Researcher: The target is the endoribonuclease YbeY from Chloroflexota: MKTSRRHKGSLLQRRNTAVFIDPDITIIDKLITEEWLCQITDAALNCLGVTDNKSIEIAITDDQKMTDLNLRHLGIDSTTDVLSFSNTHSPNKKNAASEEEEEGMLMSVFIGEVVISNEQAERQADEKGISCMQEIAFLLAHGILHLLGWDHETEDERIEMENLHRKTLCAMLGESSIQIDVNYLA

The starting minibinder is: SPDEEFLRDILRRLEEVAYSTSDLDEIMDAFREAFREAKERFKDAGELEEEIELTKTITLPDGWIRIEIVLDKKGKVYWTVQFHFEPKPRH

Here is the predicted structure of the unmutated complex.
């Protein structure tokens, strides 16, 4: 029972990113680990100004489970590369500012989940001539942006989201992000 | 103890609020008000005999709220509250 001394510094500012890699799939690139996924997700969220009191879940799965999710939730009977499931509450609500004013209290809100098909990511990485790590980061950044409410329905929205996507990839991957083409029209 | 009973009463009242509304901002404001109430209650407490740690999970139809409260021997109150609601696909 020695938690009281730690509550001032570590627990009140801790981000809760949860990663689940479907045990039924085989990921060829052994550098793609839960730890790596947590690291790049945290980098993306920090880059996008998402405060440490927000939590997110990341799932890596296969085409079959992705098809099931797409059909069940969107009525689309096909696989896709990434899906985002967001909480209806805005992450910009004033409760985040109120938490910064209350010493000794931390309130965290689960803002949603990003689900990626590993099989689709591998195919897309091969087609683009990049590594699977690069493609996973690309899809994850894309999914996080959608989770936060960004979209690309108009040209202005597309250009803005493309710029944010590039910035986010740079935070996630550093120099290797330069090889990744972010162009939603291609 | 009376200190523990006070904190458990706060948890019971917060549970009632959580069941009475679906507005997350309203719920979070009630939690902030309860936290301030606890801070005021123990503001001038002297050395306490022992630390109190309470954990409560409020189960809701569409999610849950997890609360951890610590009252240390110096009368300082620390709260961690996690709000988790089932997400919906983005349109």
């Amino acid at each position: 029972m020695k938690t009281s001394r730690r509550h001032k510094g570590s627990l009140l500012q801790r981000r809760n990113t949860a990663v689940f890699i479907d045990p039924d799939i085989t990921i060829i690139d052994k550098l793609i680990t839960e730890e790596w996924l947590c690291q790049i997700t945290d980098a993306a969220l920090n880059c996008l100004g998402v405060t440490d009191n927000k939590s997110i879940e990341i799932a890596i799965t296969d085409d079959q489970k992705m098809t099931d999710l797409n059909l069940r939730h969107l009525g689309i009977d096909s696989t896709t590369d990434v899906l985002s499931f967001s909480n209806t509450h805005s992450p910009n609500k004033k409760n985040a500012a109120s938490e910064e004013e209350e010493e000794g209290m931390l309130m965290s809100v689960f803002i949603g989940e990003v689900v990626i098909s590993n099989e689709q990511a591998e195919r897309q990485a091969d087609e683009k001539g990049i590594s699977c790590m690069q493609e996973i980061a690309f899809l994850l950044a894309h999914g996080i942006l959608h989770l936060l409410g960004w979209d690309h329905e108009t040209e202005d929205e597309r250009i803005e989201m493309e710029n944010l996507h590039r910035k986010t990839l740079c935070a996630m991957l550093g120099e290797s992000s330069i090889q990744i083409d972010v162009n939603y029209l291609a | 103890s009376p200190d523990e009973e006070f904190l458990r009463d706060i948890l019971r009242r917060l549970e009632e609020v959580a069941y009475s509304t679906s507005d997350l901002d309203e719920i979070m404001d009630a939690f902030r008000e309860a936290f301030r109430e606890a801070k005021e209650r123990f503001k001038d407490a002297g050395e306490l005999e022992e630390e109190i740690e309470l954990t409560k999970t409020i189960t809701l139809p569409d999610g849950w709220i997890r609360i951890e409260i610590v009252l240390d021997k110096k009368g300082k109150v620390y709260w961690t509250v996690q709000f988790h609601f089932e997400p919906k696909p983005r349109h």

Modeller: All structures and binding outcomes here are predicted from models of the complex, not measured.

Researcher: The first design is D25→E/E53→K/F83→I. Binder D25 forms a salt bridge with target K93, E53 has no steady contact, and F83 rests on target M107 and V109. What happens?

Modeller: Affinity is expected to stay about the same. I83 keeps that packing and the backbone hydrogen bonds to target S108 and F110. E25 loses the bridge and sits near the like-charged target E99, while K53 makes no lasting contact. The parent stays.

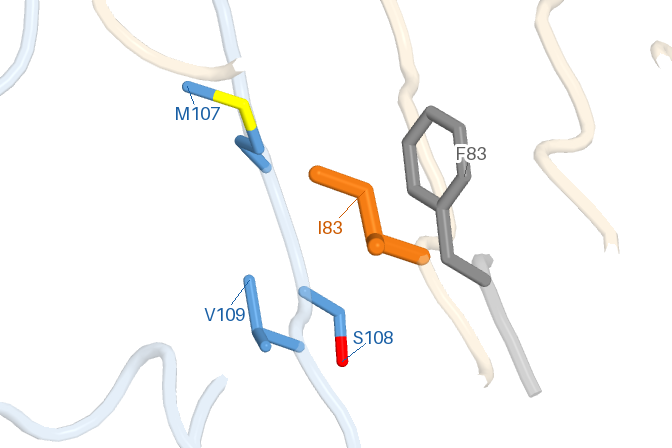
Binder F83→I beside target M107, S108 and V109, with the old side chain gray, the new one orange and target residues blue. Each close-up shows one of several predicted models, with close polar atoms joined by dashes; the text follows the consensus of the predictions, so the two can differ.

Researcher: What about E53→P/W79→R/T80→V? In the binder's third strand, W79 packs against target M105 and pairs its backbone with G104 and L106, while T80 grazes target L12 and L106.

Modeller: This is expected to be a much weaker binder, with no reliable pose. Proline may disrupt the first strand, or arginine may suit M105 poorly, but the effects can't be separated.

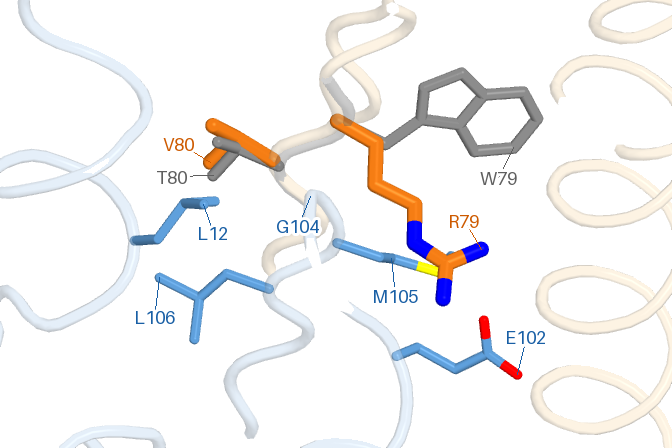
W79→R/T80→V overlaid on the parent's pose, near target L12, G104, M105 and L106.

Researcher: And E68→Y, at a second-strand position without steady target contact?

Modeller: Little change in affinity is expected. Tyrosine finds no steady partner either, and isn't kept.

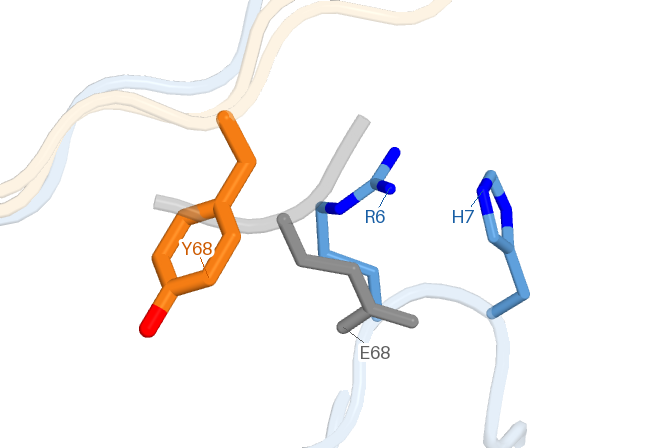
E68→Y with target R6 and H7.

Researcher: Binder F85, in the third strand, lies against target N87. What does F85→H do?

Modeller: It is expected to reduce affinity, and the pose becomes uncertain. The smaller, more polar ring may pack less well.

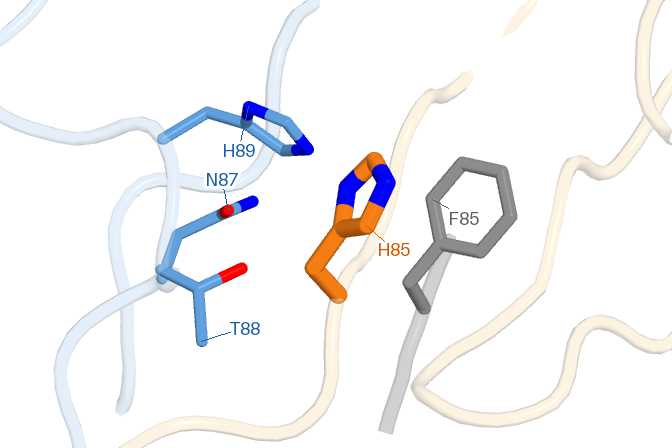
F85→H with target N87, T88 and H89.

Researcher: What about W79→F alone, at the position over target M105?

Modeller: That is expected to be a stronger binder, and it becomes the parent. F79 retains the backbone pairing and M105 contact. Binder R32 gains packing on M105 and a salt bridge to target E101, and binder Y78 meets target G104. The smaller ring may let its neighbours settle closer.

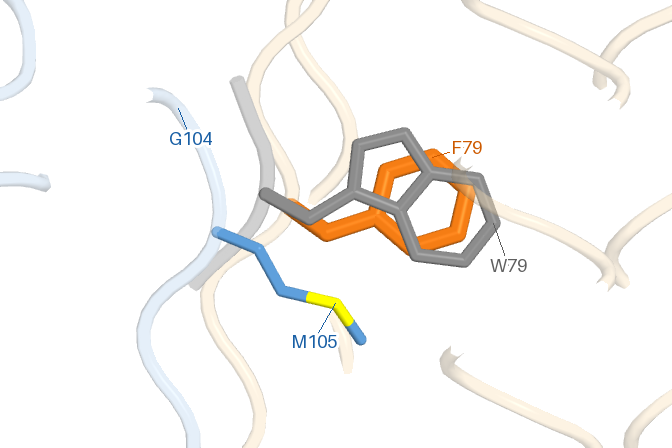
W79→F with target G104 and M105.

Researcher: Next is E68→Y/F79→I/F83→L, replacing the free glutamate and the rings on target M105, M107 and V109.

Modeller: The combination is expected to reduce affinity sharply, leaving no dependable pose. Y68 was neutral alone, so suspicion falls on the strand substitutions, perhaps the loss of the ring at 79.

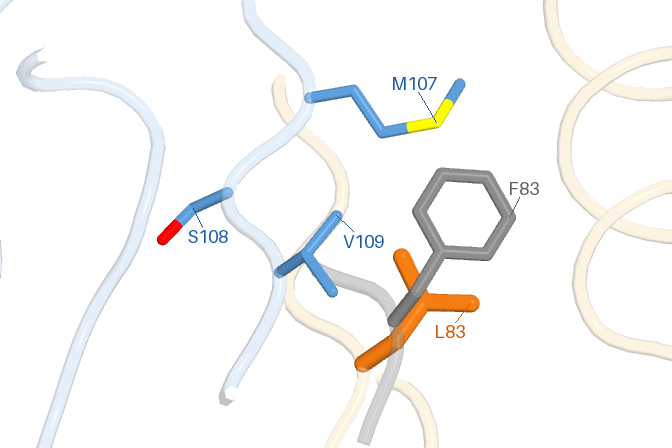
F83→L with target M107, S108 and V109.

Researcher: Binder H84 leans on target F110. How does H84→R fare?

Modeller: It is expected to bind about as well as the parent, which stays. Arginine keeps the F110 contact and adds a salt bridge to target E57. Exposed salt bridges often gain little, since both charges give up water.

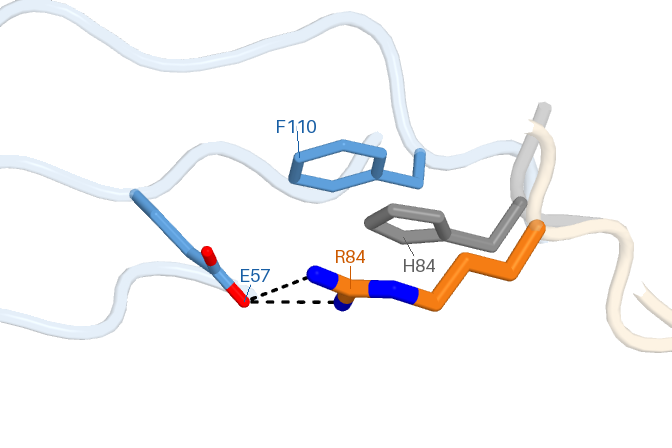
H84→R with target E57 and F110.

Researcher: In the binder's second helix, L24 now touches target V109. What about L24→Y?

Modeller: A much weaker binder is expected. Tyrosine lies against target H89 instead, and the salt bridges from binder R32 and K39 to target E101 and E102 disappear. The bulkier ring may displace the helix.

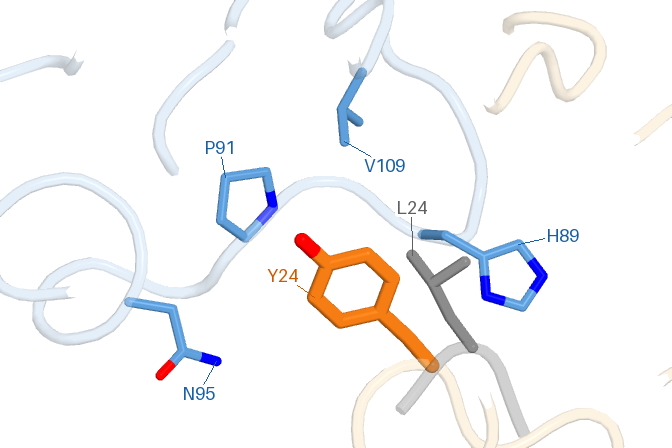
L24→Y with target H89, P91, N95 and V109.

Researcher: And F79→R alone, replacing the ring on target M105?

Modeller: It is expected to reduce affinity greatly, with no convincing pose. Although strand pairing uses the backbone, the side chain matters: a charge probably sits poorly against this hydrophobic methionine.

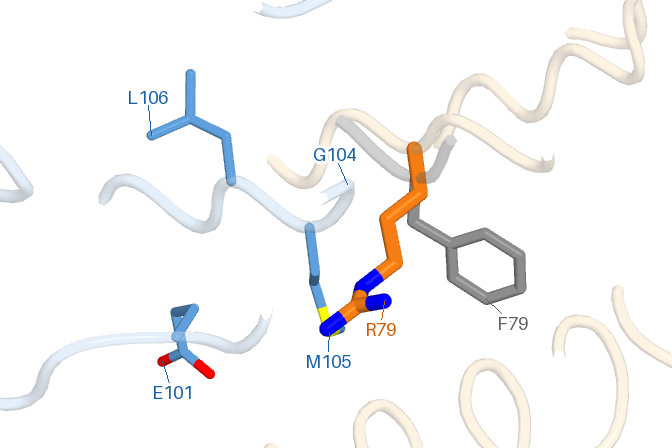
F79→R overlaid on the parent's pose, near target E101, G104, M105 and L106.

Researcher: Consider M28→D/F79→D/P89→W. Binder M28 packs from the helix onto target M107 and V109, F79 covers M105, and P89, in the tail, meets target H73, L74 and F85.

Modeller: This design is expected to be a far weaker binder and has no trustworthy pose. Acids against hydrophobic side chains are a plausible cause, though tryptophan could also crowd the tail site.

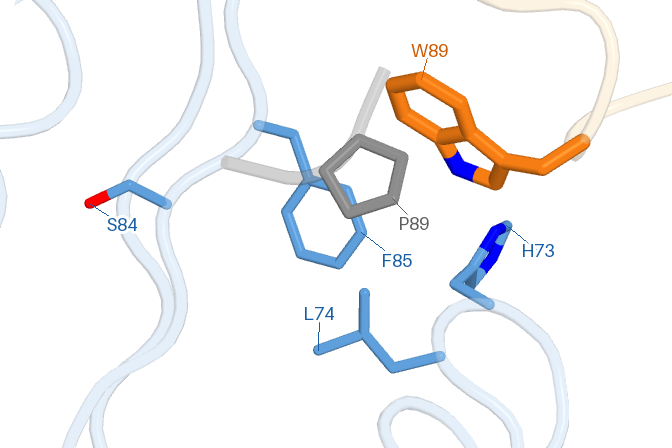
P89→W overlaid on the parent's pose, near target H73, L74, S84 and F85.

Researcher: Helix residue F31 only brushes target M105 and M107. What does F31→W do?

Modeller: It is expected to reduce affinity severely, and no clear pose emerges. Such light contacts don't explain that; the larger ring may disturb the binder's own core.

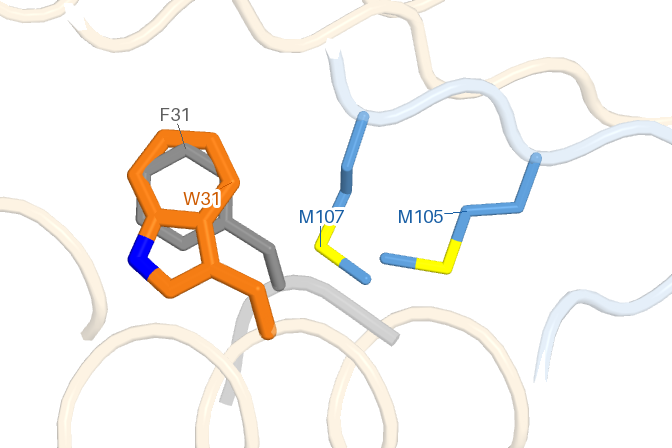
F31→W with target M105 and M107.

Researcher: What about F31→L/F35→N/R90→I? Besides F31, this changes F35, which lies on target E102, G104 and M105, and tail residue R90, which packs on target S84 and hydrogen-bonds to the backbones of S84 and H146.

Modeller: A much weaker binder is expected, without a credible pose. Losing both helix rings may undermine the packing around M105, but no single substitution can be blamed.

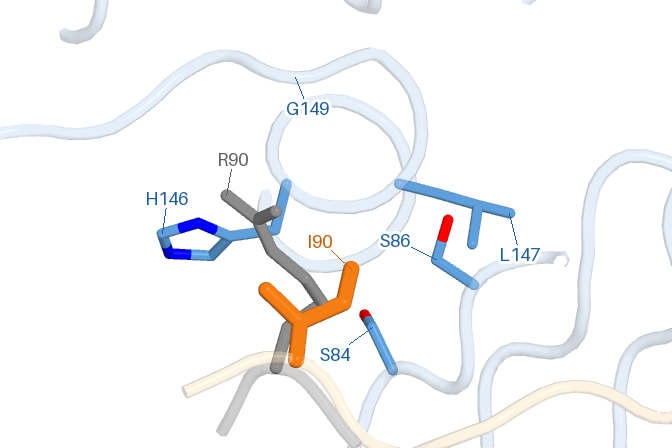
R90→I with target S84, S86, H146 and L147.

Researcher: Then M28→E/K43→S/F85→L? Binder M28 covers target M107 and V109, loop residue K43 has no steady partner, and binder F85 touches target N87 and H89.

Modeller: Together they are expected to reduce affinity substantially, and the pose is unresolved. An acid near M107 and the missing ring at 85 are both possible causes.

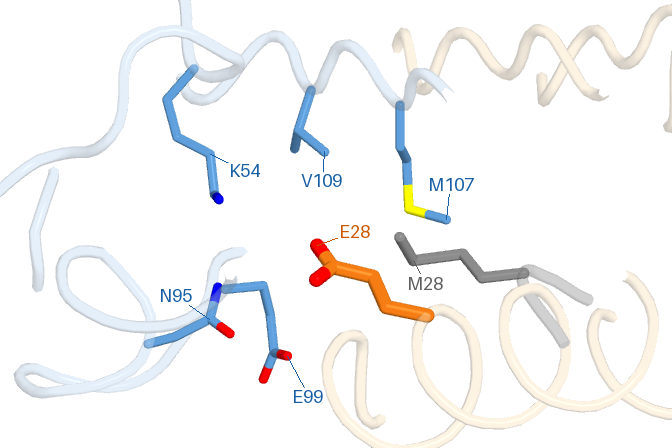
M28→E with target K54, E99, M107 and V109.

Researcher: How about P89→L, where the proline meets target H73, L74 and F85?

Modeller: This substitution is expected to enhance affinity, and joins F79 in the parent. Leucine keeps those contacts and also reaches target L83, probably filling the hydrophobic patch better. Binder L24 loses touch with target V109.

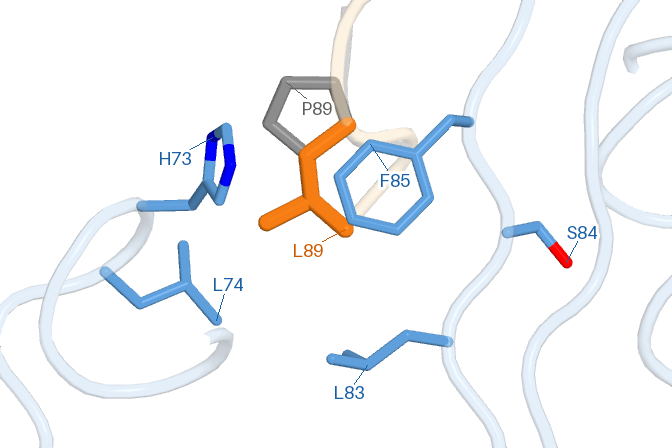
P89→L with target H73, L74, L83, S84 and F85.

Researcher: Q82, in the third strand, just skims target S108. What about Q82→E?

Modeller: It is expected to be a weaker binder. Glutamate skims S108 too, so the contacts offer no explanation.

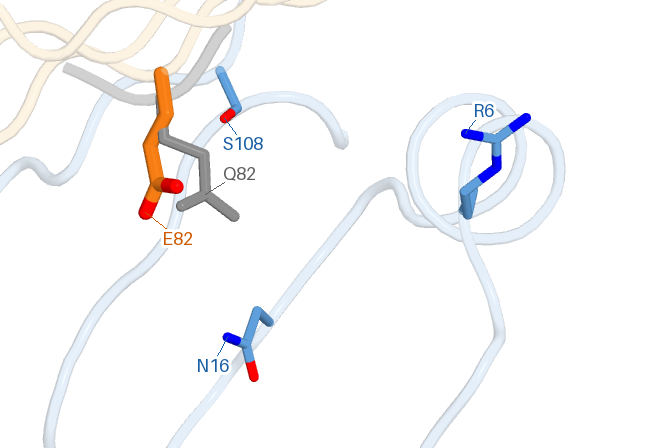
Q82→E with target R6, N16 and S108.

Researcher: And M28→Q/R90→V/H91→Q? Binder M28 rests on target M107 and V109, R90 engages target S84, S86 and H146, and H91 touches target L74.

Modeller: These are expected to enhance affinity and are carried forward. Q28 keeps M107, while binder L24 regains V109. V90 retains the S84 backbone bond and packing on both serines, and packs against H146 instead of hydrogen-bonding to it. Q91 still touches L74. Uncharged glutamine may suit M107 better than acids would, but the credit belongs to the set.

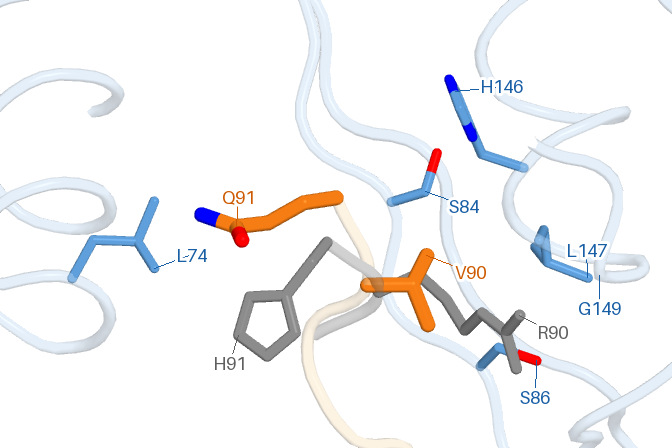
R90→V/H91→Q with target L74, S84, S86, H146 and L147.

Researcher: Which design is best overall?

Modeller: That one, carrying M28→Q/W79→F/P89→L/R90→V/H91→Q. It has a confident modelled interface and is expected to be a much stronger binder than the starting design: SPDEEFLRDILRRLEEVAYSTSDLDEIQDAFREAFREAKERFKDAGELEEEIELTKTITLPDGWIRIEIVLDKKGKVYFTVQFHFEPKLVQ

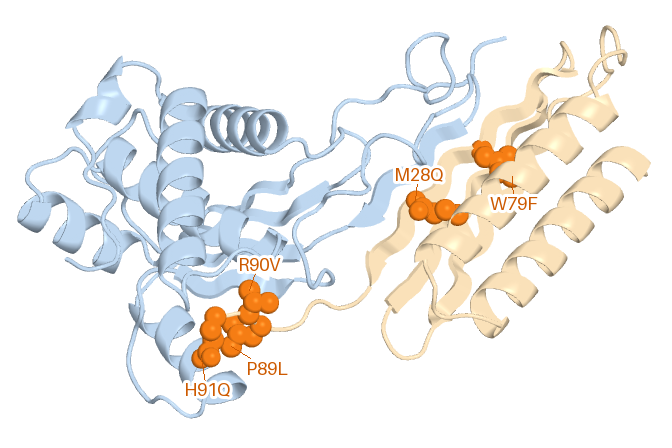
The final complex, with the target pale blue, the binder pale orange and side chains that differ from the start as orange spheres.

Researcher: What does this target want from a binder?

Modeller: The predictions favor a strand whose residues 79, 81 and 83 pair with the target backbone from G104 to F110 and lay hydrophobic side chains over target M105, M107 and V109. Phenylalanine does best among those tried at 79, while 83 appears to accept isoleucine too.

Alongside, they favor a helix with leucine at 24, an uncharged residue at 28, phenylalanines at 31 and 35, and basic R36 and K39 facing target E102. The tail pairs with target S84 and S86 through binder residues 90 and 88, and benefits from leucine at 89 against target H73, L74, L83 and F85.

They argue against charge at binder position 79, larger rings at 24 or 31, glutamate at 82 and histidine in place of binder F85. Acids at 28 are suspect too, though they appear only alongside other substitutions.